The target is a PhnB-like domain-containing protein.

Target sequence: MGKLTPYLSTEDARSQAAFYVEALGGEILSVMTHEQLMGAQHQYKDKVMHLSMVVAGGNAIFMSDSFEPFTRGPGLSLSIAYNTEDEATEAFAKLAVGGHVKYPIAQQPFGMFFGELVDQYGVTWMITAEPVVG

Starting minibinder sequence: MIWAIKYDLGIANMGIEFFESELRKAEAMKHKSKRVRRRIRRIKRSLRVIRRLKQRLEAFLRAAEAA

Predicted structure:
């Protein structure tokens, strides 16, 4: 058995992680810079080499600062399924701040409560909820 | 969360191993210029910092495993 963890390159891991704590709940577990891990003394010494956090009830995300600006490609999405539609709707709204809504969250014709957005850091999220049992 | 803490401990241990190796190299030099002595002081400071981080992570792990 293995554990899969998204490892995101970003221009500002500290800000992105703080945003996810606000949007999804959770905490930052550690932040380690190039100076702290490798003794770097150059202009990038304070960039984050490794950040770890947990969100949405204990799911891990790792991040590191890129040395160069970059544009995030569209080919990878992260999905969170919430236990309730209210939790999903709240997380969706918070993640969408400063971002772009692709598909507003709603009960969809294909039988899922679902929405899709790109957040202010260029990460695509698919947010769903458990079906309401009738 | 436990796996993420263990991953972070692995990263911290890699940093410690790196600095311990760098310290051994610097302390083995036969002639230690002012620059080399400053390097040794920086390495020792870095080790103190990352060892404290490791101690915090170990405490987090113990608390998480006890819950």
């Amino acid at each position: 058995m293995g554990k899969l963890t998204p490892y995101l390159s970003t221009e500002d891991a500290r800000s992105q992680a703080a945003f996810y704590v606000e949007a999804l709940g959770g905490e930052i577990l550690s932040v380690m810079t190039h100076e702290q891990l490798m003794g770097a003394q150059h202009q990038y010494k304070d960039k984050v080499m490794h950040l770890s956090m947990v969100v949405a009830g204990g799911n891990a995300i790792f991040m590191s600062d890129s040395f160069e600006p970059f544009t995030r490609g569209p080919g990878l999405s992260l999905s969170i399924a919430y236990n309730t539609e209210d939790e999903a709707t709240e997380a969706f709204a918070k993640l969408a701040v400063g971002g772009h809504v692709k598909y507003p969250i709603a009960q969809q014709p294909f039988g899922m409560f679902f929405g899709e957005l790109v957040d202010q850091y260029g990460v695509t999220w698919m947010i769903t909820a458990e079906p309401v049992v009738g | 969360m436990i796996w993420a803490i263990k991953y972070d401990l692995g990263i911290a241990n890699m940093g410690i191993e790196f600095f311990e190796s760098e310290l051994r190299k610097a302390e083995a030099m036969k002639h230690k210029s002012k620059r080399v002595r400053r390097r040794i002081r920086r390495i020792k400071r870095s080790l103190r910092v990352i060892r404290r981080l490791k101690q915090r992570l170990e405490a987090f792990l113990r608390a998480a495993e006890a819950a």

All structures and binding outcomes here come from computation, not from experiment.

## Mutant 1: Y7N

Tyr7, in the binder's first helix, rests against target His50 and Phe62. What's the verdict on Y7N?

Neutral: predicted binding is about the same, so the starting design remains the current lead. Asn7 keeps only the Phe62 contact, while binder Arg42 meets target Gln41. The aromatic ring appears dispensable.

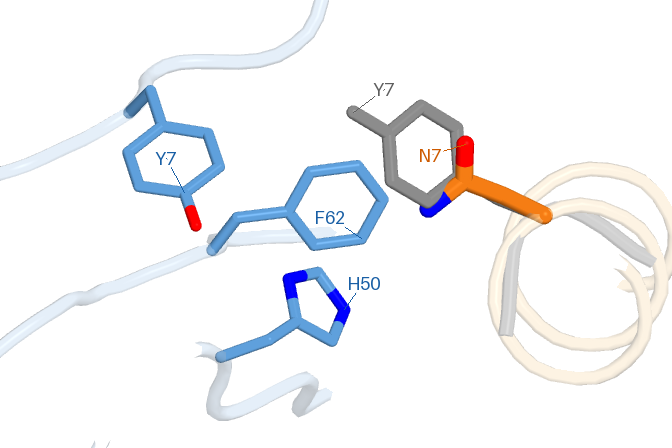
Y7N, with the old side chain in gray, the new one in orange, and the target's own Tyr7, His50 and Phe62 in blue. Here and below, any dashes link polar atoms that lie close in one sampled model; the text follows the consensus of the predictions, so the two can differ.

## Mutant 2: D8S

Binder Asp8 hydrogen-bonds to target Ser30, His50 and Ser52 and touches Met32. Any binding penalty from D8S?

Yes, a predicted penalty. The mutant cannot be placed reliably on the target. Serine, shorter and uncharged, probably cannot reproduce the carboxylate's hydrogen bonds.

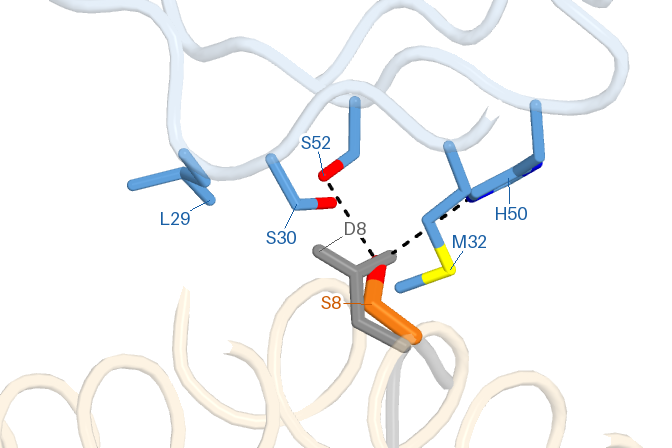
D8S beside target Ser30, His50 and Ser52.

## Mutant 3: A12L

Binder Ala12 has no consistent target contact. Does binding rise after A12L?

No, it is predicted to stay flat. Leu12 reaches target Met32 and binder Arg42 meets target Gln41, but binder Leu53 loses Met32. The gains and loss may cancel.

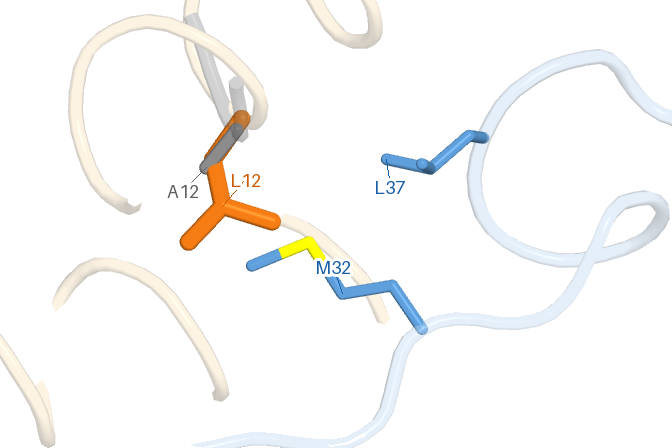
A12L near target Met32 and Leu37.

## Mutant 4: D8T/L53F

Binder Asp8 bonds to target Ser30, His50 and Ser52, and both it and second-helix Leu53 touch target Met32. What's the verdict on D8T/L53F?

Unfavourable, with far weaker predicted binding. No dependable bound arrangement emerges. Losing Asp8 is a plausible cause, but the two mutations' effects cannot be separated.

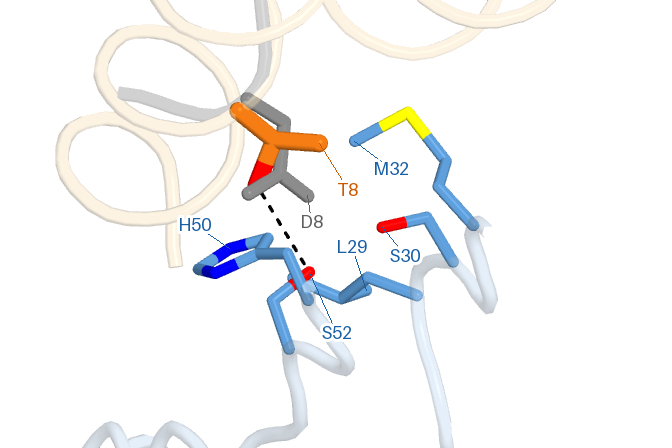
D8T with target Ser30, Met32, His50 and Ser52.

## Mutant 5: F19L

Binder Phe19 lies along target Gln36, Leu37, Met38 and Gly39. Any binding penalty from F19L?

None; it's a predicted bonus, and this mutant becomes the current lead. Leu19 keeps Leu37 and Met38. Binder Arg42 now touches and hydrogen-bonds to target Gln41, and binder Ser46 bonds to the backbone of target Glu35. A smaller hydrophobic side chain may let the second helix settle closer.

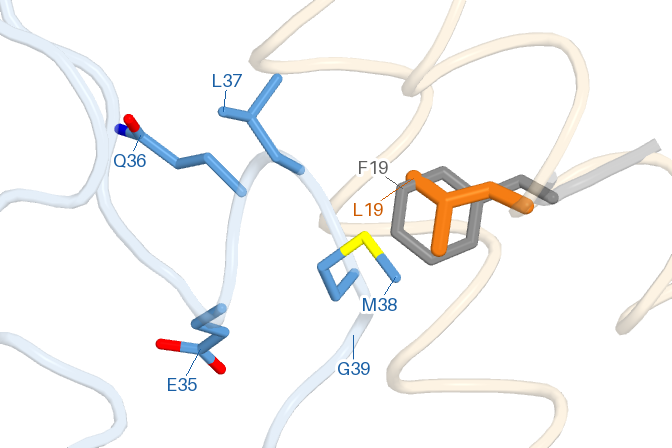
F19L against target Glu35 through Gly39.

## Mutant 6: D8A

In the new lead, binder Asp8 still bonds to target Ser30, His50 and Ser52. Does binding rise after D8A?

No, predicted binding falls steeply. The binder's placement becomes uncertain, probably because a methyl group offers these polar residues no hydrogen-bond partner.

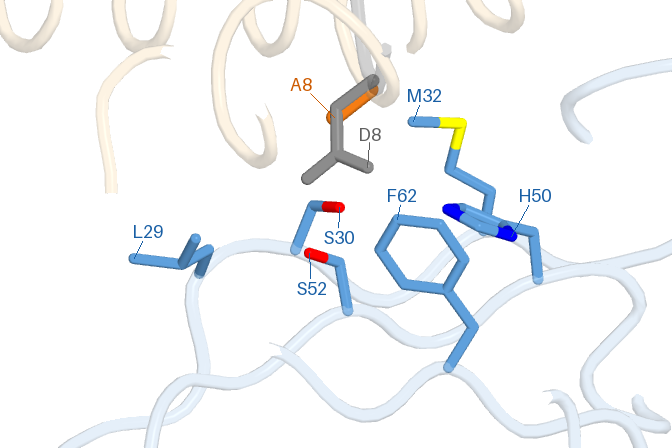
D8A laid onto the earlier design's pose, near target Ser30, His50 and Ser52.

## Mutant 7: Y7R

Binder Tyr7 contacts target His50 and Phe62. What's the verdict on Y7R?

Unfavourable: computed binding is much weaker, with no trustworthy model of the complex. Since asparagine is tolerated, the likely problem is arginine's length or positive charge rather than the missing ring.

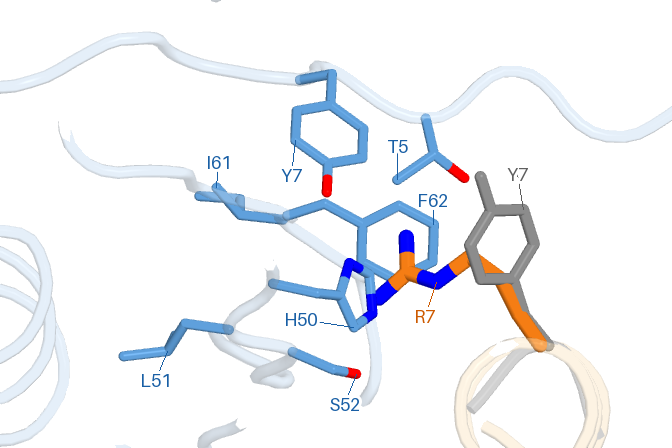
Y7R laid onto the earlier design's pose, near target Thr5, His50 and Phe62.

## Mutant 8: F18Y

Binder Phe18 leans on target Met38. Any binding penalty from F18Y?

None is predicted, and no bonus either, so Phe18 stays. Tyr18 makes the same contact, suggesting that the ring does the work and the hydroxyl adds little.

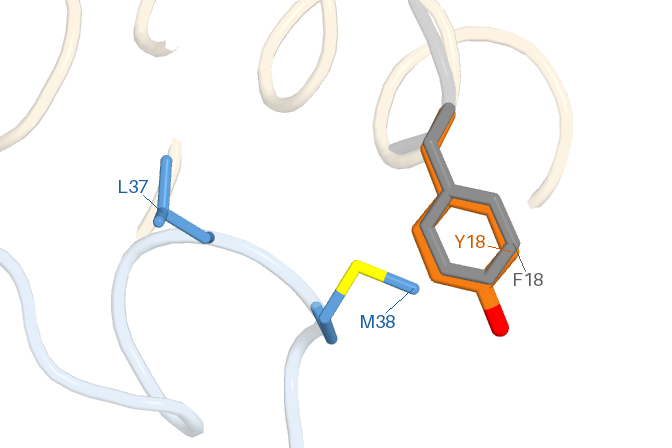
F18Y beside target Leu37 and Met38.

## Mutant 9: G15I

Binder Gly15 only grazes target Leu37. Does binding rise after G15I?

No, it drops sharply in the prediction, and the binder finds no convincing position. Glycine probably allows the first helix to approach Leu37 closely, leaving no room for a branched side chain.

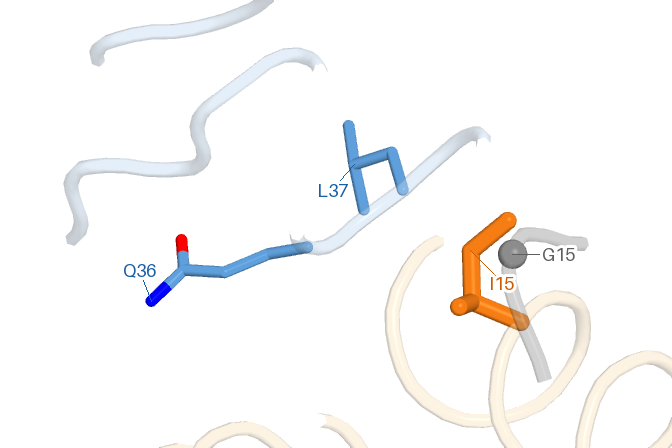
G15I facing target Gln36 and Leu37.

## Mutant 10: A12D

In the current lead, binder Ala12 brushes target Met32 and Leu37. What's the verdict on A12D?

Unfavourable, with weaker predicted binding. Asp12 only skims Met32, and binder Val49 loses target Gln36. Binder Met1 gains a backbone hydrogen bond with target Gly58, and binder Arg42 a salt bridge with target Glu35. Placing a charge beside hydrophobic residues likely costs more than these return.

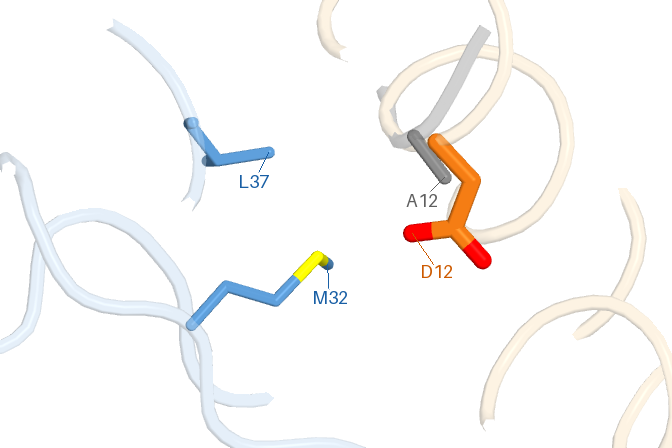
A12D next to target Met32 and Leu37.

## Mutant 11: V49S

Val49, in the binder's second helix, sits against target Gln36. Any binding penalty from V49S?

None; modelled binding improves, and V49S joins F19L in the current lead. Ser49 hydrogen-bonds to Gln36, whose amide seems better matched by a hydroxyl than by a nonpolar side chain.

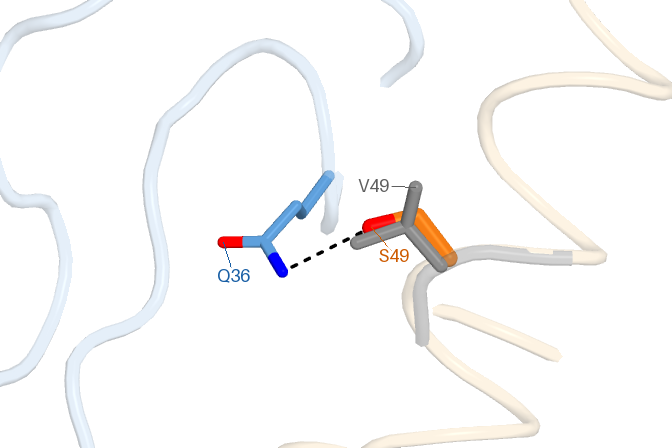
V49S beside target Gln36.

## Mutant 12: R45L

Binder Arg45 makes glancing contact with target Glu35 and Gln41. Does binding rise after R45L?

No, computed binding stays level, and Arg45 is kept. Leu45 has no lasting target contact, so this position appears peripheral.

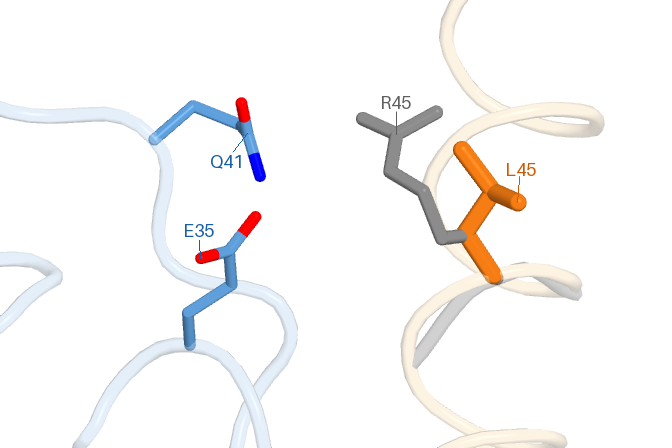
R45L near target Glu35 and Gln41.

## Mutant 13: L53I/F60K

Binder Leu53 contacts target Met32, while binder Phe60 scarcely reaches target Leu29. What's the verdict on L53I/F60K?

Favourable: predicted binding improves, and both mutations enter the current lead. Ile53 keeps Met32, although binder Asp8 loses it, and Lys60 forms a salt bridge with target Glu27. The charge pair is an attractive explanation, but neither mutation is tested alone.

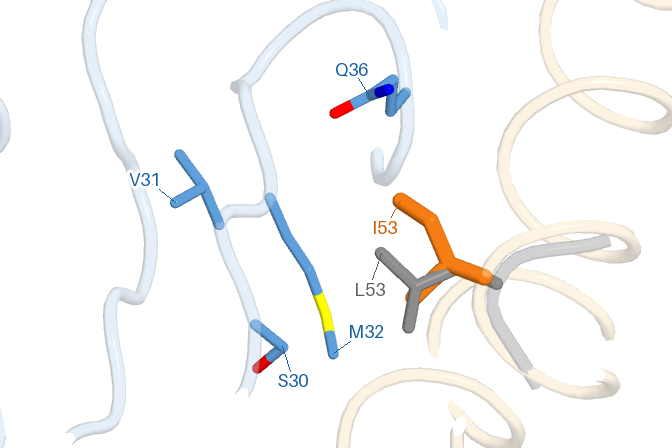
L53I with target Ser30, Val31, Met32 and Gln36.

## Mutant 14: D8Y

Binder Asp8 retains its hydrogen bonds to target Ser30, His50 and Ser52. Any binding penalty from D8Y?

Yes, a heavy predicted penalty, and the bound geometry is unresolved. With small and large replacements both faring badly, the site seems to need aspartate's compact carboxylate.

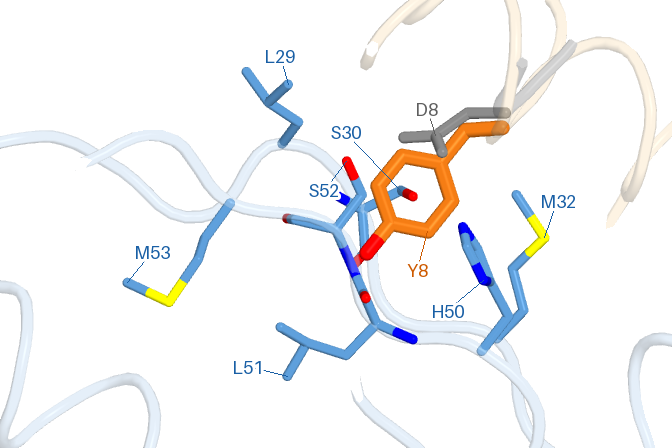
D8Y laid onto the earlier design's pose, among target Ser30, His50 and Ser52.

## Mutant 15: A4L

Binder Ala4 lightly touches target Leu29, Ser52, Ala60 and Phe62. Does binding rise after A4L?

Yes, it is predicted to rise, and A4L is added to the current lead. Leu4 nestles against Leu29, Ala60 and Phe62, and binder Leu57 also reaches Leu29. Leucine probably fills a hydrophobic hollow that alanine leaves partly empty.

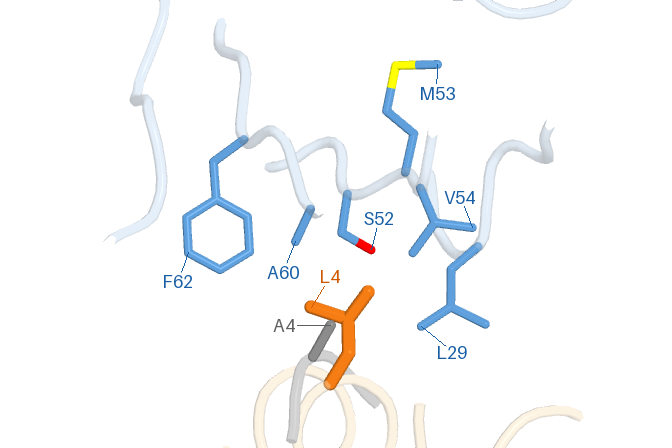
A4L among target Leu29, Ala60 and Phe62.

## Mutant 16: L19Y

Binder Leu19 rests on target Leu37 and Met38. What's the verdict on L19Y?

Unfavourable, with far weaker modelled binding. Tyr19 shifts to target Gln36 and Gly39 and bonds to the Glu35 backbone. Binder Ser46 loses its own bond there, and binder Ile50 loses Leu37. New contacts from binder Phe18 to Gly39 and binder Arg42 to target Gln41 do not compensate. As with phenylalanine, a ring seems to hinder the second helix's fit.

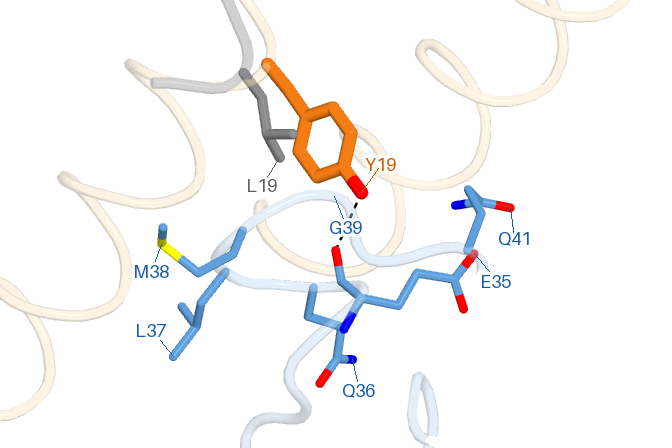
L19Y along target Glu35 through Gly39, with Gln41.

## Mutant 17: L4S

Binder Leu4 sits among target Leu29, Ala60 and Phe62. Any binding penalty from L4S?

Yes, a penalty is predicted. Ser4 hardly reaches those residues or target Ser52. Binder Ile5, Leu57 and Lys60 all lose Leu29, though binder Met1 gains it. A small polar group likely leaves the hollow unfilled.

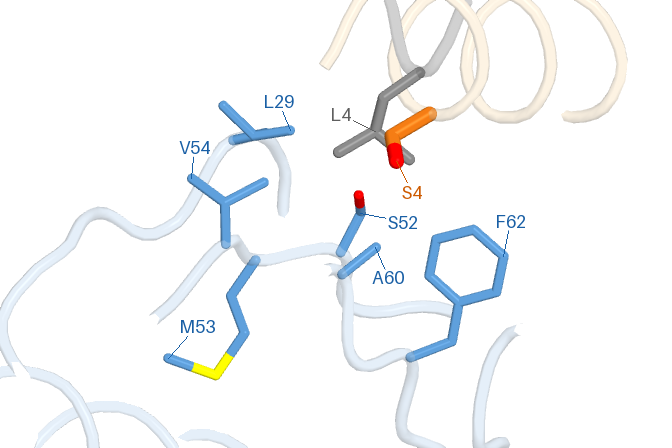
L4S near target Leu29, Ser52, Ala60 and Phe62.

## Mutant 18: L4F

Binder Leu4 again starts against target Leu29, Ala60 and Phe62. Does binding rise after L4F?

No, expected binding falls a long way. Phe4 keeps only Ala60, and Leu29 again trades binder Ile5, Leu57 and Lys60 for Met1. The rigid ring is probably too bulky, so shape seems to matter alongside hydrophobicity.

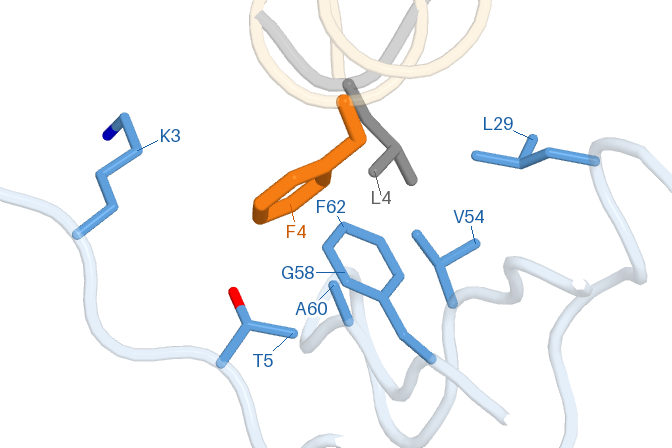
L4F with target Leu29, Val54, Ala60 and Phe62.

## Mutant 19: W3E

Binder Trp3 lies across target Lys3, Ala60 and Phe62. What's the verdict on W3E?

Neutral: predicted binding is essentially unchanged, and Trp3 stays. Glu3 touches only Lys3, while binder Met1 picks up target Leu29. The indole's extra contacts apparently contribute little.

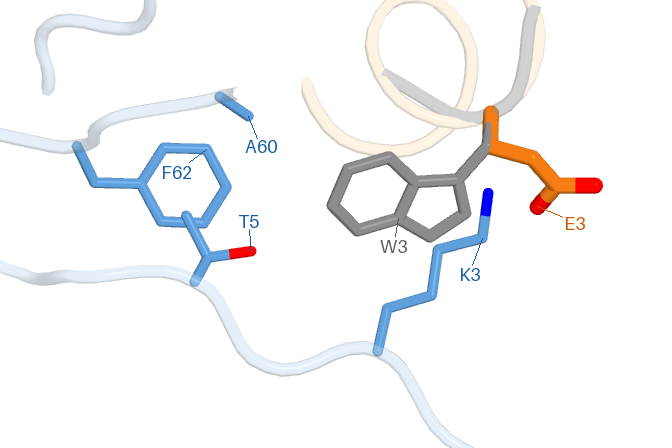
W3E beside target Lys3, Ala60 and Phe62.

## What the target wants

The best design in the series carries A4L/F19L/V49S/L53I/F60K and is predicted to bind far better than the start.

Final sequence: MIWLIKYDLGIANMGIEFLESELRKAEAMKHKSKRVRRRIRRIKRSLRSIRRIKQRLEAKLRAAEAA

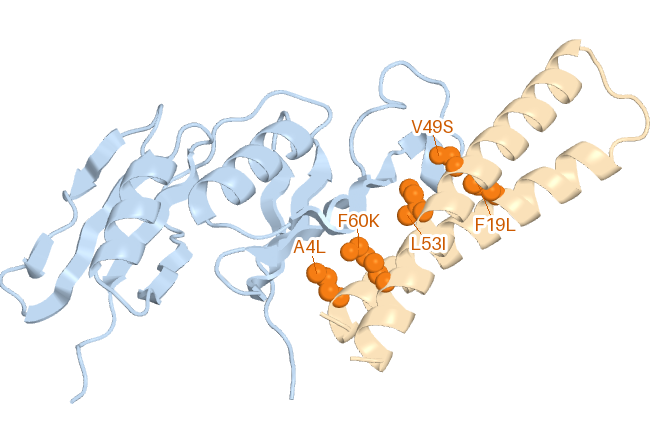
The final complex, with the target pale blue, the binder pale orange, and side chains that differ from the start as orange spheres.

On the binder's first helix, the predictions favour Asp8 as a polar anchor for target Ser30, His50 and Ser52, surrounded by well-fitted hydrophobic contacts. Leucine does best at position 4, against target Leu29, Ala60 and Phe62, and at position 19, against target Leu37 and Met38. Binder position 18 accepts phenylalanine or tyrosine, and position 15 appears to need very little bulk. Binder Ile11 and Ile50 cover target Met32 and Leu37 but are never varied.

On the second helix, the predictions favour polar partners: binder Ser49 for target Gln36, accompanied by binder Ser46 at the target's Glu35 backbone. Binder Ile53 and Lys60 are favoured as a pair, facing target Met32 and Glu27 respectively.

The predictions argue against replacing binder Asp8, and against arginine at position 7, aspartate at 12, isoleucine at 15, serine at 4, or aromatic rings at 4 and 19. Binder positions 3 and 45 look more forgiving, though the mutations tried there bring no predicted gain.